Sequence changes in a minibinder against a LuxR-family regulator

The target is a two-component transcriptional regulator of the LuxR family, from Bacteroidota. The site combines helices bearing both hydrophobic and charged side chains with neighbouring loops.

Target sequence: MNKIRVAMVDDDLLLLKLMHSFFDAQELFEVLFSCDKGLEAFERLKELDKLPDVLLVDLKMAELTGIDITEKMRSDYPSVKVIILSSHYKSSHIGFMFKIGASAFFPKGVSPVRLLEIVEKVVGQGYYFDEEQLATMRNQISSKLVPPNLDEKELLSERELEIIQLICEQKTAKEIADKLFINQRTVEGHKNNMFAKTGAKNIAGLIIYAIQNNIIDQSSLPPV

Starting binder, 86 residues: MDIDEVLERLKKLSPDEYTAILSALMQLVVIGKSGYRDSLSEEARASLEAAGETFARARKKLGPGYSEEEFIRAVLEIAEEDYESN

The two are predicted to dock like this:
């Protein structure tokens, strides 16, 4: 039985070494290389006698992004399946990742055991998207697919992102508190933190910030 | 000692312990970057128990509030000490 050949590109050196060791410990897998830069990955691909079956690619990196790597792999190495792993995972990006040639797109937080299963399914089927991802892609078919803004700083916390979304949906502080199971004082504290982080002076400024930075789901906003 | 040398020494653990430690460390590195380090999932805790005594000793040594990097370093240090004593 032939092992699944895996390669990986991720600029988080600690995670990269752990992933390499994890896959290398699995009987069904062989790690051909791991590196922290996309340009180095292409140099190593040129030197290989056998190409990897799967390339695991980090989405946000300084020189070549996971988008750049995926597009070049589609052109230069179409037999290699690309799986994009992202610490900035958003389901709104699934359609675009598929369009550029990704065989799977998942958060880095997916369990390592689950990641093995995803790789096996991609090798066996050519791609893998779960039912929720497929439903999301179906809703995106008639929409313009916009590249993710990979230069966006993670300025707002996960809780702040939830709150700014609800503010844009015109929810009151009480409604936000009730929905998130926190008190109103906590909501106001988060709002004040967002004012400090974004430079916004009022709620209108926060809404403008959210729209300009594409950090909210505009399809859920009420009509004006 | 660099992390590559420690990882190679960890390979001398049983395959199940090695895999469990690696799986738990990967999850902790990712969770730490997302800011969820205070709320390990039940699955992550189960994985850490399968990694055996080393994880428990690392948690006890560090106490509450540790970062994922501090935990990884402590696990590697304890595993290295246990290996050298055998």
């Amino acid at each position: 039985m032939n092992k699944i050949r895996v390669a990986m590109v991720d600029d988080d050196l600690l995670l990269l070494k752990l992933m390499h060791s994890f896959f290398d410990a699995q009987e069904l897998f062989e790690v051909l290389f791991s590196c922290d830069k996309g340009l180095e990955a292409f140099e190593r691909l040129k030197e290989l006698d056998k190409l990897p079956d799967v390339l695991l690619v980090d989405l946000k990196m300084a020189e070549l992004t996971g988008i750049d790597i995926t597009e070049k792999m589609r052109s230069d190495y179409p037999s290699v399946k690309v799986i994009i792993l992202s610490s900035h995972y958003k389901s709104s990006h699934i359609g675009f990742m598929f369009k550029i040639g990704a065989s799977a797109f998942f958060p880095k937080g997916v369990s390592p055991v689950r990641l093995l299963e995803i790789v096996e399914k991609v090798v066996g089927q050519g791609y893998y998207f779960d039912e929720e991802q497929l439903a999301t892609m179906r809703n995106q078919i008639s929409s313009k697919l916009v590249p993710p803004n990979l230069d966006e700083k993670e300025l707002l916390s996960e809780r702040e992102l939830e709150i700014i979304q609800l503010i844009c949906e015109q929810k009151t502080a009480k409604e936000i508190a009730d929905k998130l199971f926190i008190n109103q004082r906590t909501v106001e504290g988060h709002k004040n933190n967002m004012f400090a982080k974004t430079g916004a002076k009022n709620i209108a400024g926060l809404i403008i910030y959210a729209i300009q930075n594409n950090i909210i789901d505009q399809s859920s906003l009420p009509p004006v | 000692m660099d992390i590559d040398e420690v990882l190679e020494r960890l390979k001398k653990l049983s395959p199940d312990e090695y895999t469990a430690i690696l799986s738990a460390l990967m999850q902790l590195v990712v969770i730490g970057k997302s800011g969820y380090r205070d709320s390990l999932s039940e699955e992550a805790r189960a994985s850490l128990e399968a990694a055996g005594e080393t994880f428990a000793r690392a948690r006890k040594k560090l106490g509450p509030g540790y970062s994922e990097e501090e935990f990884i370093r402590a696990v590697l240090e304890i595993a290295e000490e246990d290996y050298e004593s055998n």

All structures and shifts in binding are computational predictions, and none has been checked by measurement. Each step applies changes to the reference, the best binder so far. The first reference is the starting design, which cannot be placed reliably on the target.

1. Per the model, binding after Tyr18Ala and Thr19Trp moves downward relative to the reference. Binder helix 2 loses one aromatic ring and gains a larger one next door. Neither design has a dependable bound structure, so contacts cannot explain the decline.

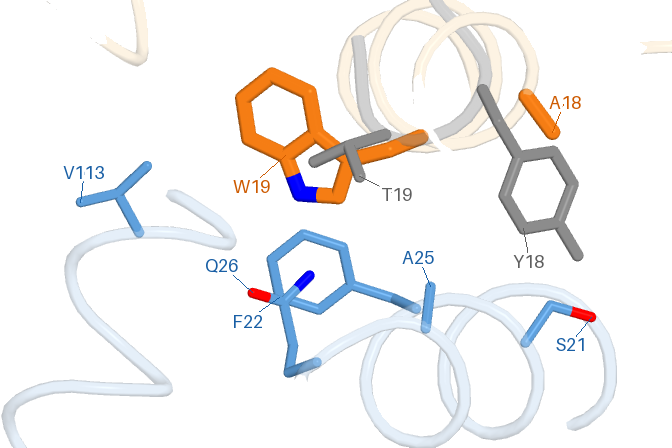
Binder changes Tyr18Ala and Thr19Trp near target Ser21, Phe22 and Ala25, with old side chains gray, new ones orange and target residues blue. These views use one predicted model apiece and draw its polar contacts as dashes; only those that persist from model to model count as bonds in the text.

2. Ile3Phe and Met26Trp have no appreciable expected effect on affinity. They put aromatic bulk into helices 1 and 2, but the binder's placement stays uncertain, and neither change is kept.

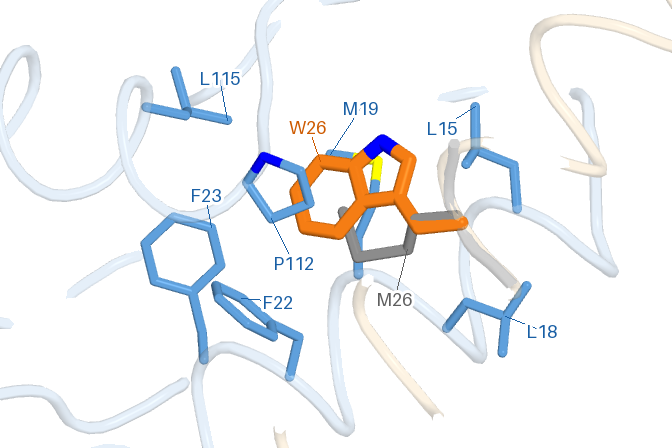
Met26Trp among target Leu15, Leu18, Met19, Phe22 and Pro112.

3. With Asp16Glu and Ser23Ile in place, the binder roughly matches the reference in predicted binding. Both lie in helix 2, which can now be located on the target: Ile23 rests against target Phe22 and Pro112, while Glu16 finds no consistent partner. The nonpolar pairing is chemically reasonable, but with no net gain the starting design remains the reference.

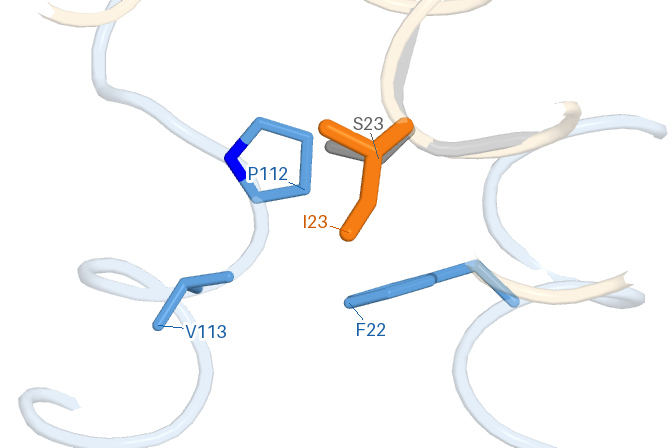
Ser23Ile beside target Phe22, Pro112 and Val113.

4. Introducing Thr19Tyr and Met26Leu decreases the binder's computed affinity. Helix 2 gains a ring and trades a flexible side chain for a shorter, branched one. Without a trustworthy complex, the cause remains open.

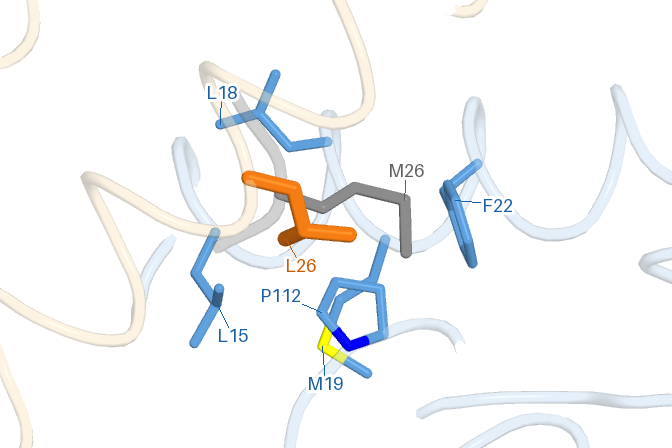
Met26Leu near target Leu15, Leu18, Met19 and Phe22.

5. With Leu7Asp and Lys33Asn, predicted binding goes down. The first puts a charge at a hydrophobic position in helix 1, and the second removes one from a loop. Aspartate forms helices poorly and may unsettle the fold, but there are no reliable contacts to compare.

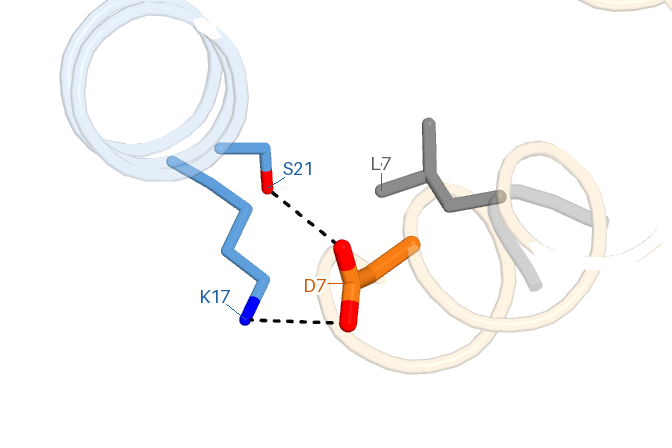
Leu7Asp near target Lys17 and Ser21.

6. Comparing Thr19Glu and Gln27Pro with the reference, the modelled advantage in binding goes to the reference. Neither design docks convincingly. Proline lacks the backbone hydrogen that a helix uses for hydrogen bonding and could distort helix 2, although the glutamate in that helix may also contribute.

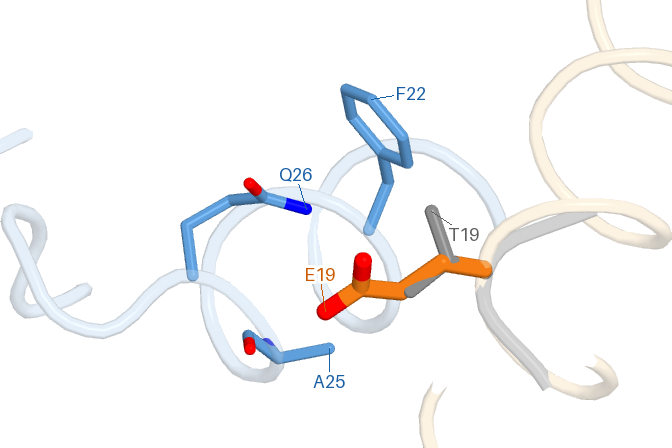
Thr19Glu near target Phe22, Ala25 and Gln26.

7. Per the model, binding after Leu7Asp and Ser23Arg moves downward. Helices 1 and 2 each gain a charge, and the complex remains unresolved. Both variants carrying Asp7 fare worse, which casts suspicion on it without isolating it.

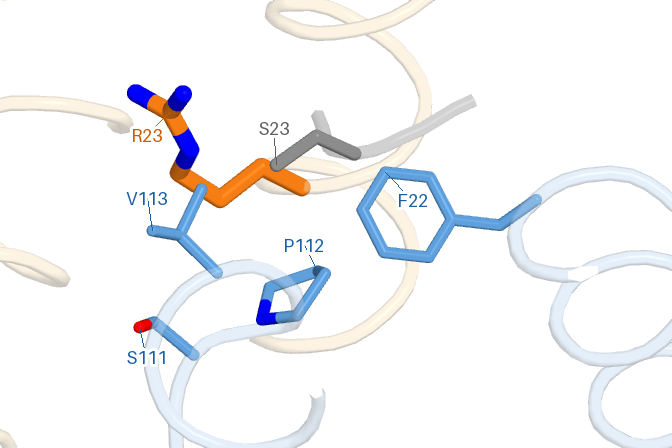
Ser23Arg beside target Phe22, Ser111, Pro112 and Val113.

8. The expected effect of Ile31Ser and Tyr36Asp on affinity is beneficial. The binder now adopts a defined position, yet neither Ser31 in helix 2 nor Asp36 in the following loop consistently touches the target. The benefit may be indirect, perhaps because removing hydrophobic surface discourages competing arrangements. This variant becomes the reference.

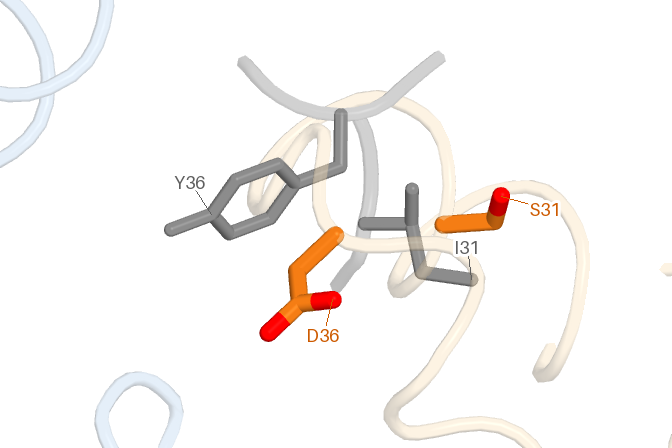
Ile31Ser and Tyr36Asp, with no target residue near enough to draw.

9. With Leu7Tyr and Gly35Leu in place, the binder is predicted to underperform the reference. Binder Leu7 only grazes target Lys17, Leu18 and Ser21, and loop residue Gly35 has no regular partner, yet the variant loses its defined placement. Tyrosine may crowd the target helix, or the loop may need the flexibility of glycine.

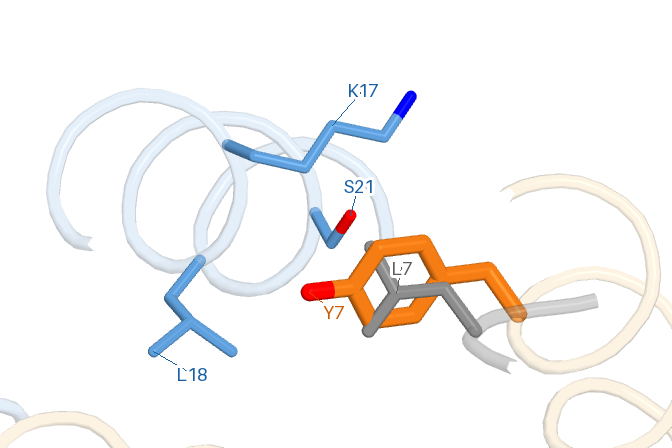
Leu7Tyr beside target Lys17, Leu18 and Ser21.

10. Introducing Lys33Phe and Ser47Glu greatly increases predicted affinity. In the binder loop, Lys33 lies against target Asp12, whereas Phe33 has no persistent contact. In helix 3, the unengaged Ser47 gives way to a longer glutamate that hydrogen bonds to target Ser111. Elsewhere, binder Lys11 gains a salt bridge to target Asp24, and binder Ser41 forms a backbone-to-backbone hydrogen bond with target Gly109. Binder Ile3 and Val29 leave target Leu14, with Val29 now meeting target Leu15. This suggests a reseating of the binder with polar anchors on both sides of the site, though neither change can be credited alone. Both are carried into the new reference.

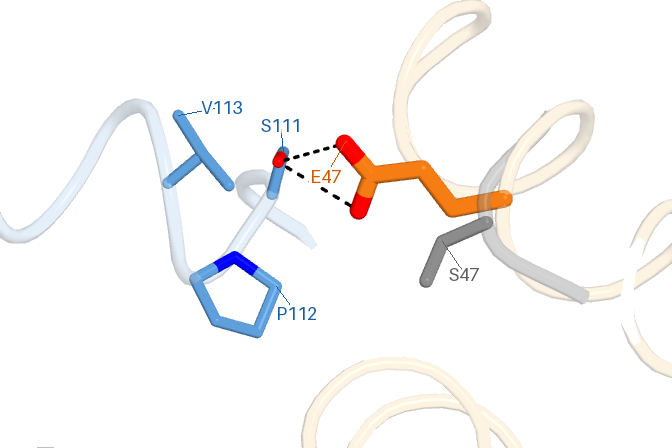
Ser47Glu near target Ser111, Pro112 and Val113.

11. With Asp4Glu and Ser41Asn, computed binding goes down sharply. In helix 1, Glu4 preserves the packing and salt bridge with target Lys17. In the loop, Asn41 loses the backbone bond to target Gly109, possibly because the new side chain alters the loop's shape. Binder Ala44 and Glu69 also part from target Ser111 and Leu14, respectively, and a new hydrogen bond from binder Glu43 to target Ser111 apparently fails to compensate.

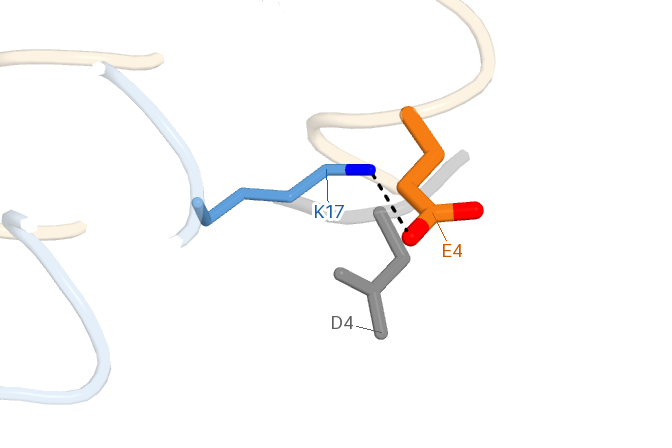
Asp4Glu beside target Lys17.

12. Comparing Gln27Glu and Leu40Ile with the reference, a large predicted advantage goes to the reference. Glu27 keeps the contact with target Pro112 and adds target Ser111, but Ile40 loses the leucine's contact with target Gly109. The backbone bond of binder Ser41 goes too, along with packing by binder Ile3 and Ala44. Isoleucine branches nearer the backbone and may displace the loop, although the new charge at position 27 could also matter.

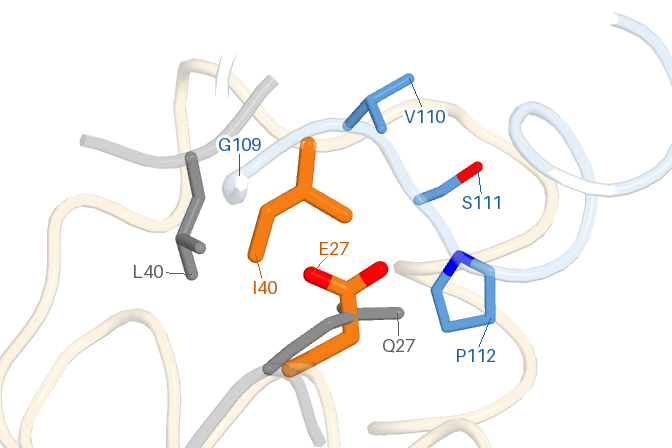
Gln27Glu and Leu40Ile near target Gly109, Val110, Ser111 and Pro112.

13. Per the model, binding after Leu22Arg and Glu69Lys moves steeply downward. In the reference, Leu22 of helix 2 sits against target Ser21 and Phe22, and Glu69 of helix 4 against target Leu14. The variant cannot be placed reliably. Burying an arginine in a largely nonpolar contact is a plausible cost, inseparable here from the charge reversal.

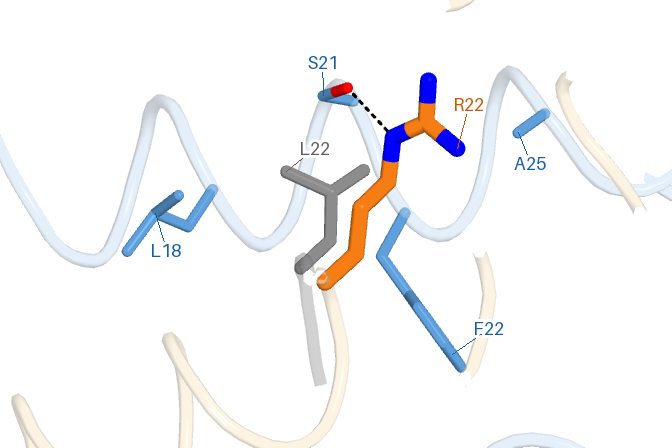
Leu22Arg among target Leu18, Ser21, Phe22 and Ala25.

14. The expected effect of Leu22Phe and Val29Asn on affinity is strongly detrimental. Binder Leu22 meets target Ser21 and Phe22, and binder Val29 covers target Leu15, but the variant has no dependable bound arrangement. The ring may be too bulky, and a polar amide is probably a poor partner for leucine.

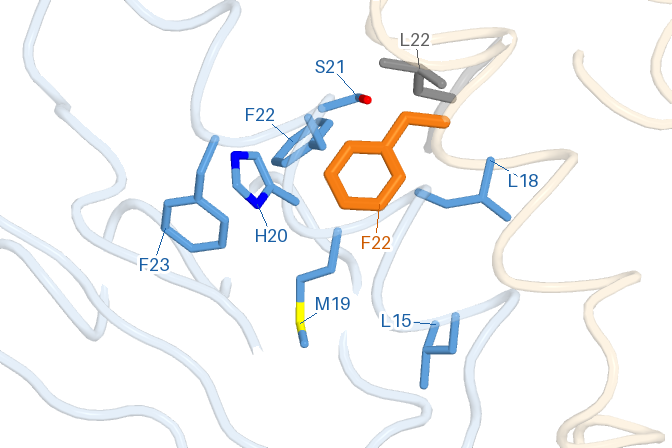
Leu22Phe near target Leu18, Met19, Ser21 and Phe22.

15. With Asp4Glu and Lys11Gln in place, the binder falls far short of the reference in modelled binding. Glu4 again keeps its salt bridge to target Lys17, although binder Leu7 loses contact with that lysine. Neutral Gln11 touches target Ala25 instead of pairing with target Asp24. The lost charge pair is a likely cause, but Asp4Glu also appears in step 11 and cannot be assumed harmless.

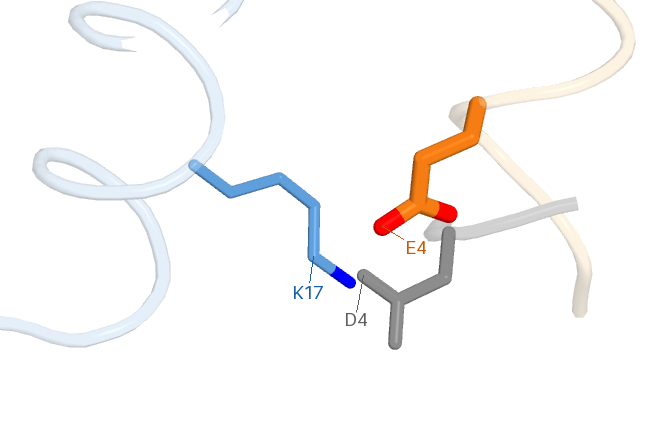
Asp4Glu next to target Lys17.

16. Introducing Tyr18Arg and Leu22Ile greatly decreases computed affinity. Arg18 still touches target Ala25, Ile22 adds target Leu18 to the existing partners Ser21 and Phe22, and binder Thr19 gains a hydrogen bond to target Gln26. These contacts do not account for the loss.

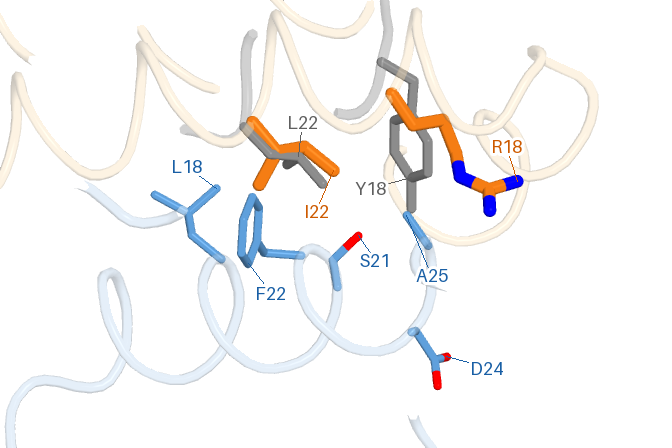
Tyr18Arg and Leu22Ile near target Leu18, Ser21, Phe22 and Ala25.

17. With Val29Ile and Ala44Ser, predicted binding goes down markedly. Ile29 extends its reach from target Leu15 to Leu14 and Leu18 as well. In helix 3, Ser44 exchanges the alanine's packing against target Ser111 for a hydrogen bond to the backbone of target Gly109. Binder Ser41 loses its own bond to that glycine, and binder Asp4 and Leu25 lose packing against target Lys17 and Leu18, respectively. The new contacts may come at the expense of better ones.

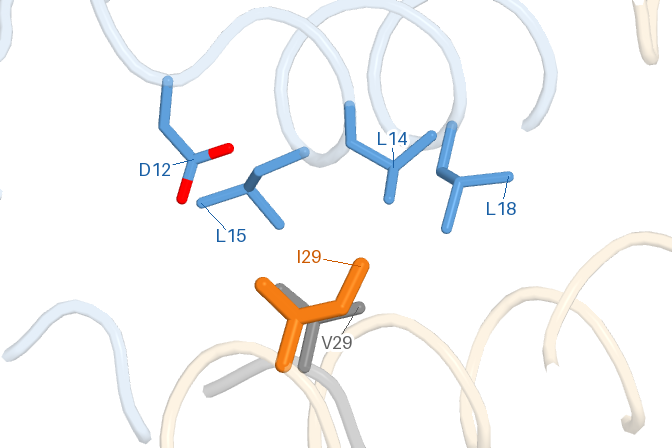
Val29Ile among target Asp12, Leu14, Leu15 and Leu18.

18. Comparing Met26Glu and Glu68Tyr with the reference, the modelled advantage lies heavily with the reference. Binder Met26 nestles among target Leu15, Leu18, Met19, Phe22 and Pro112, whereas Glu68 in helix 4 merely brushes target Leu14. The variant has no reliable placement. A carboxylate in this hydrophobic pocket is the likelier cause, though the changes are not tested separately.

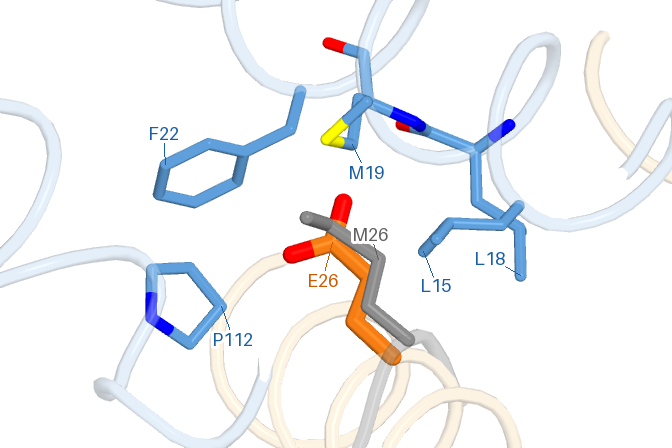
Met26Glu among target Leu15, Leu18, Met19, Phe22 and Pro112.

The best design overall comes from step 10. It carries Ile31Ser, Lys33Phe, Tyr36Asp and Ser47Glu, and is predicted to bind far better than the starting design, through a confidently modelled interface.

Final binder: MDIDEVLERLKKLSPDEYTAILSALMQLVVSGFSGDRDSLSEEARAELEAAGETFARARKKLGPGYSEEEFIRAVLEIAEEDYESN

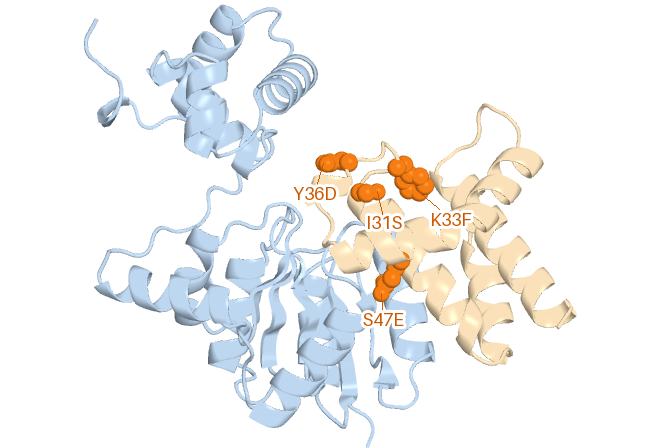
The final complex, with the target pale blue, the binder pale orange and side chains that differ from the start as orange spheres.

The predictions favor a binder whose helix 2 presents a hydrophobic face to target Leu15, Leu18, Met19, Phe22 and Pro112. A flexible, nonpolar Met26 occupies the centre, flanked by the binder's aliphatic Leu22, Leu25, Val29 and Val30 and supported by Ile72 of helix 4. Around this core they favor matched polar groups: binder Asp4 and Lys11 opposite target Lys17 and Asp24, and binder Glu47 reaching target Ser111. Binder Leu40, Ser41 and a small Ala44 lie along the target loop, with Ser41 bonded to the backbone of target Gly109. Off the interface, polar residues at binder positions 31 and 36 are favored as a pair, and Phe33 is favored together with Glu47.

Because the changes come in pairs, what to avoid is an inference. The predictions disfavor charge at binder positions 22 and 26, reshaping of Leu22 or Val29, proline within helix 2, loss of the charge at position 11, and changes that disturb the backbone bond of Ser41. They favor preserving this fit over adding contacts, which can accompany a large fall in predicted binding.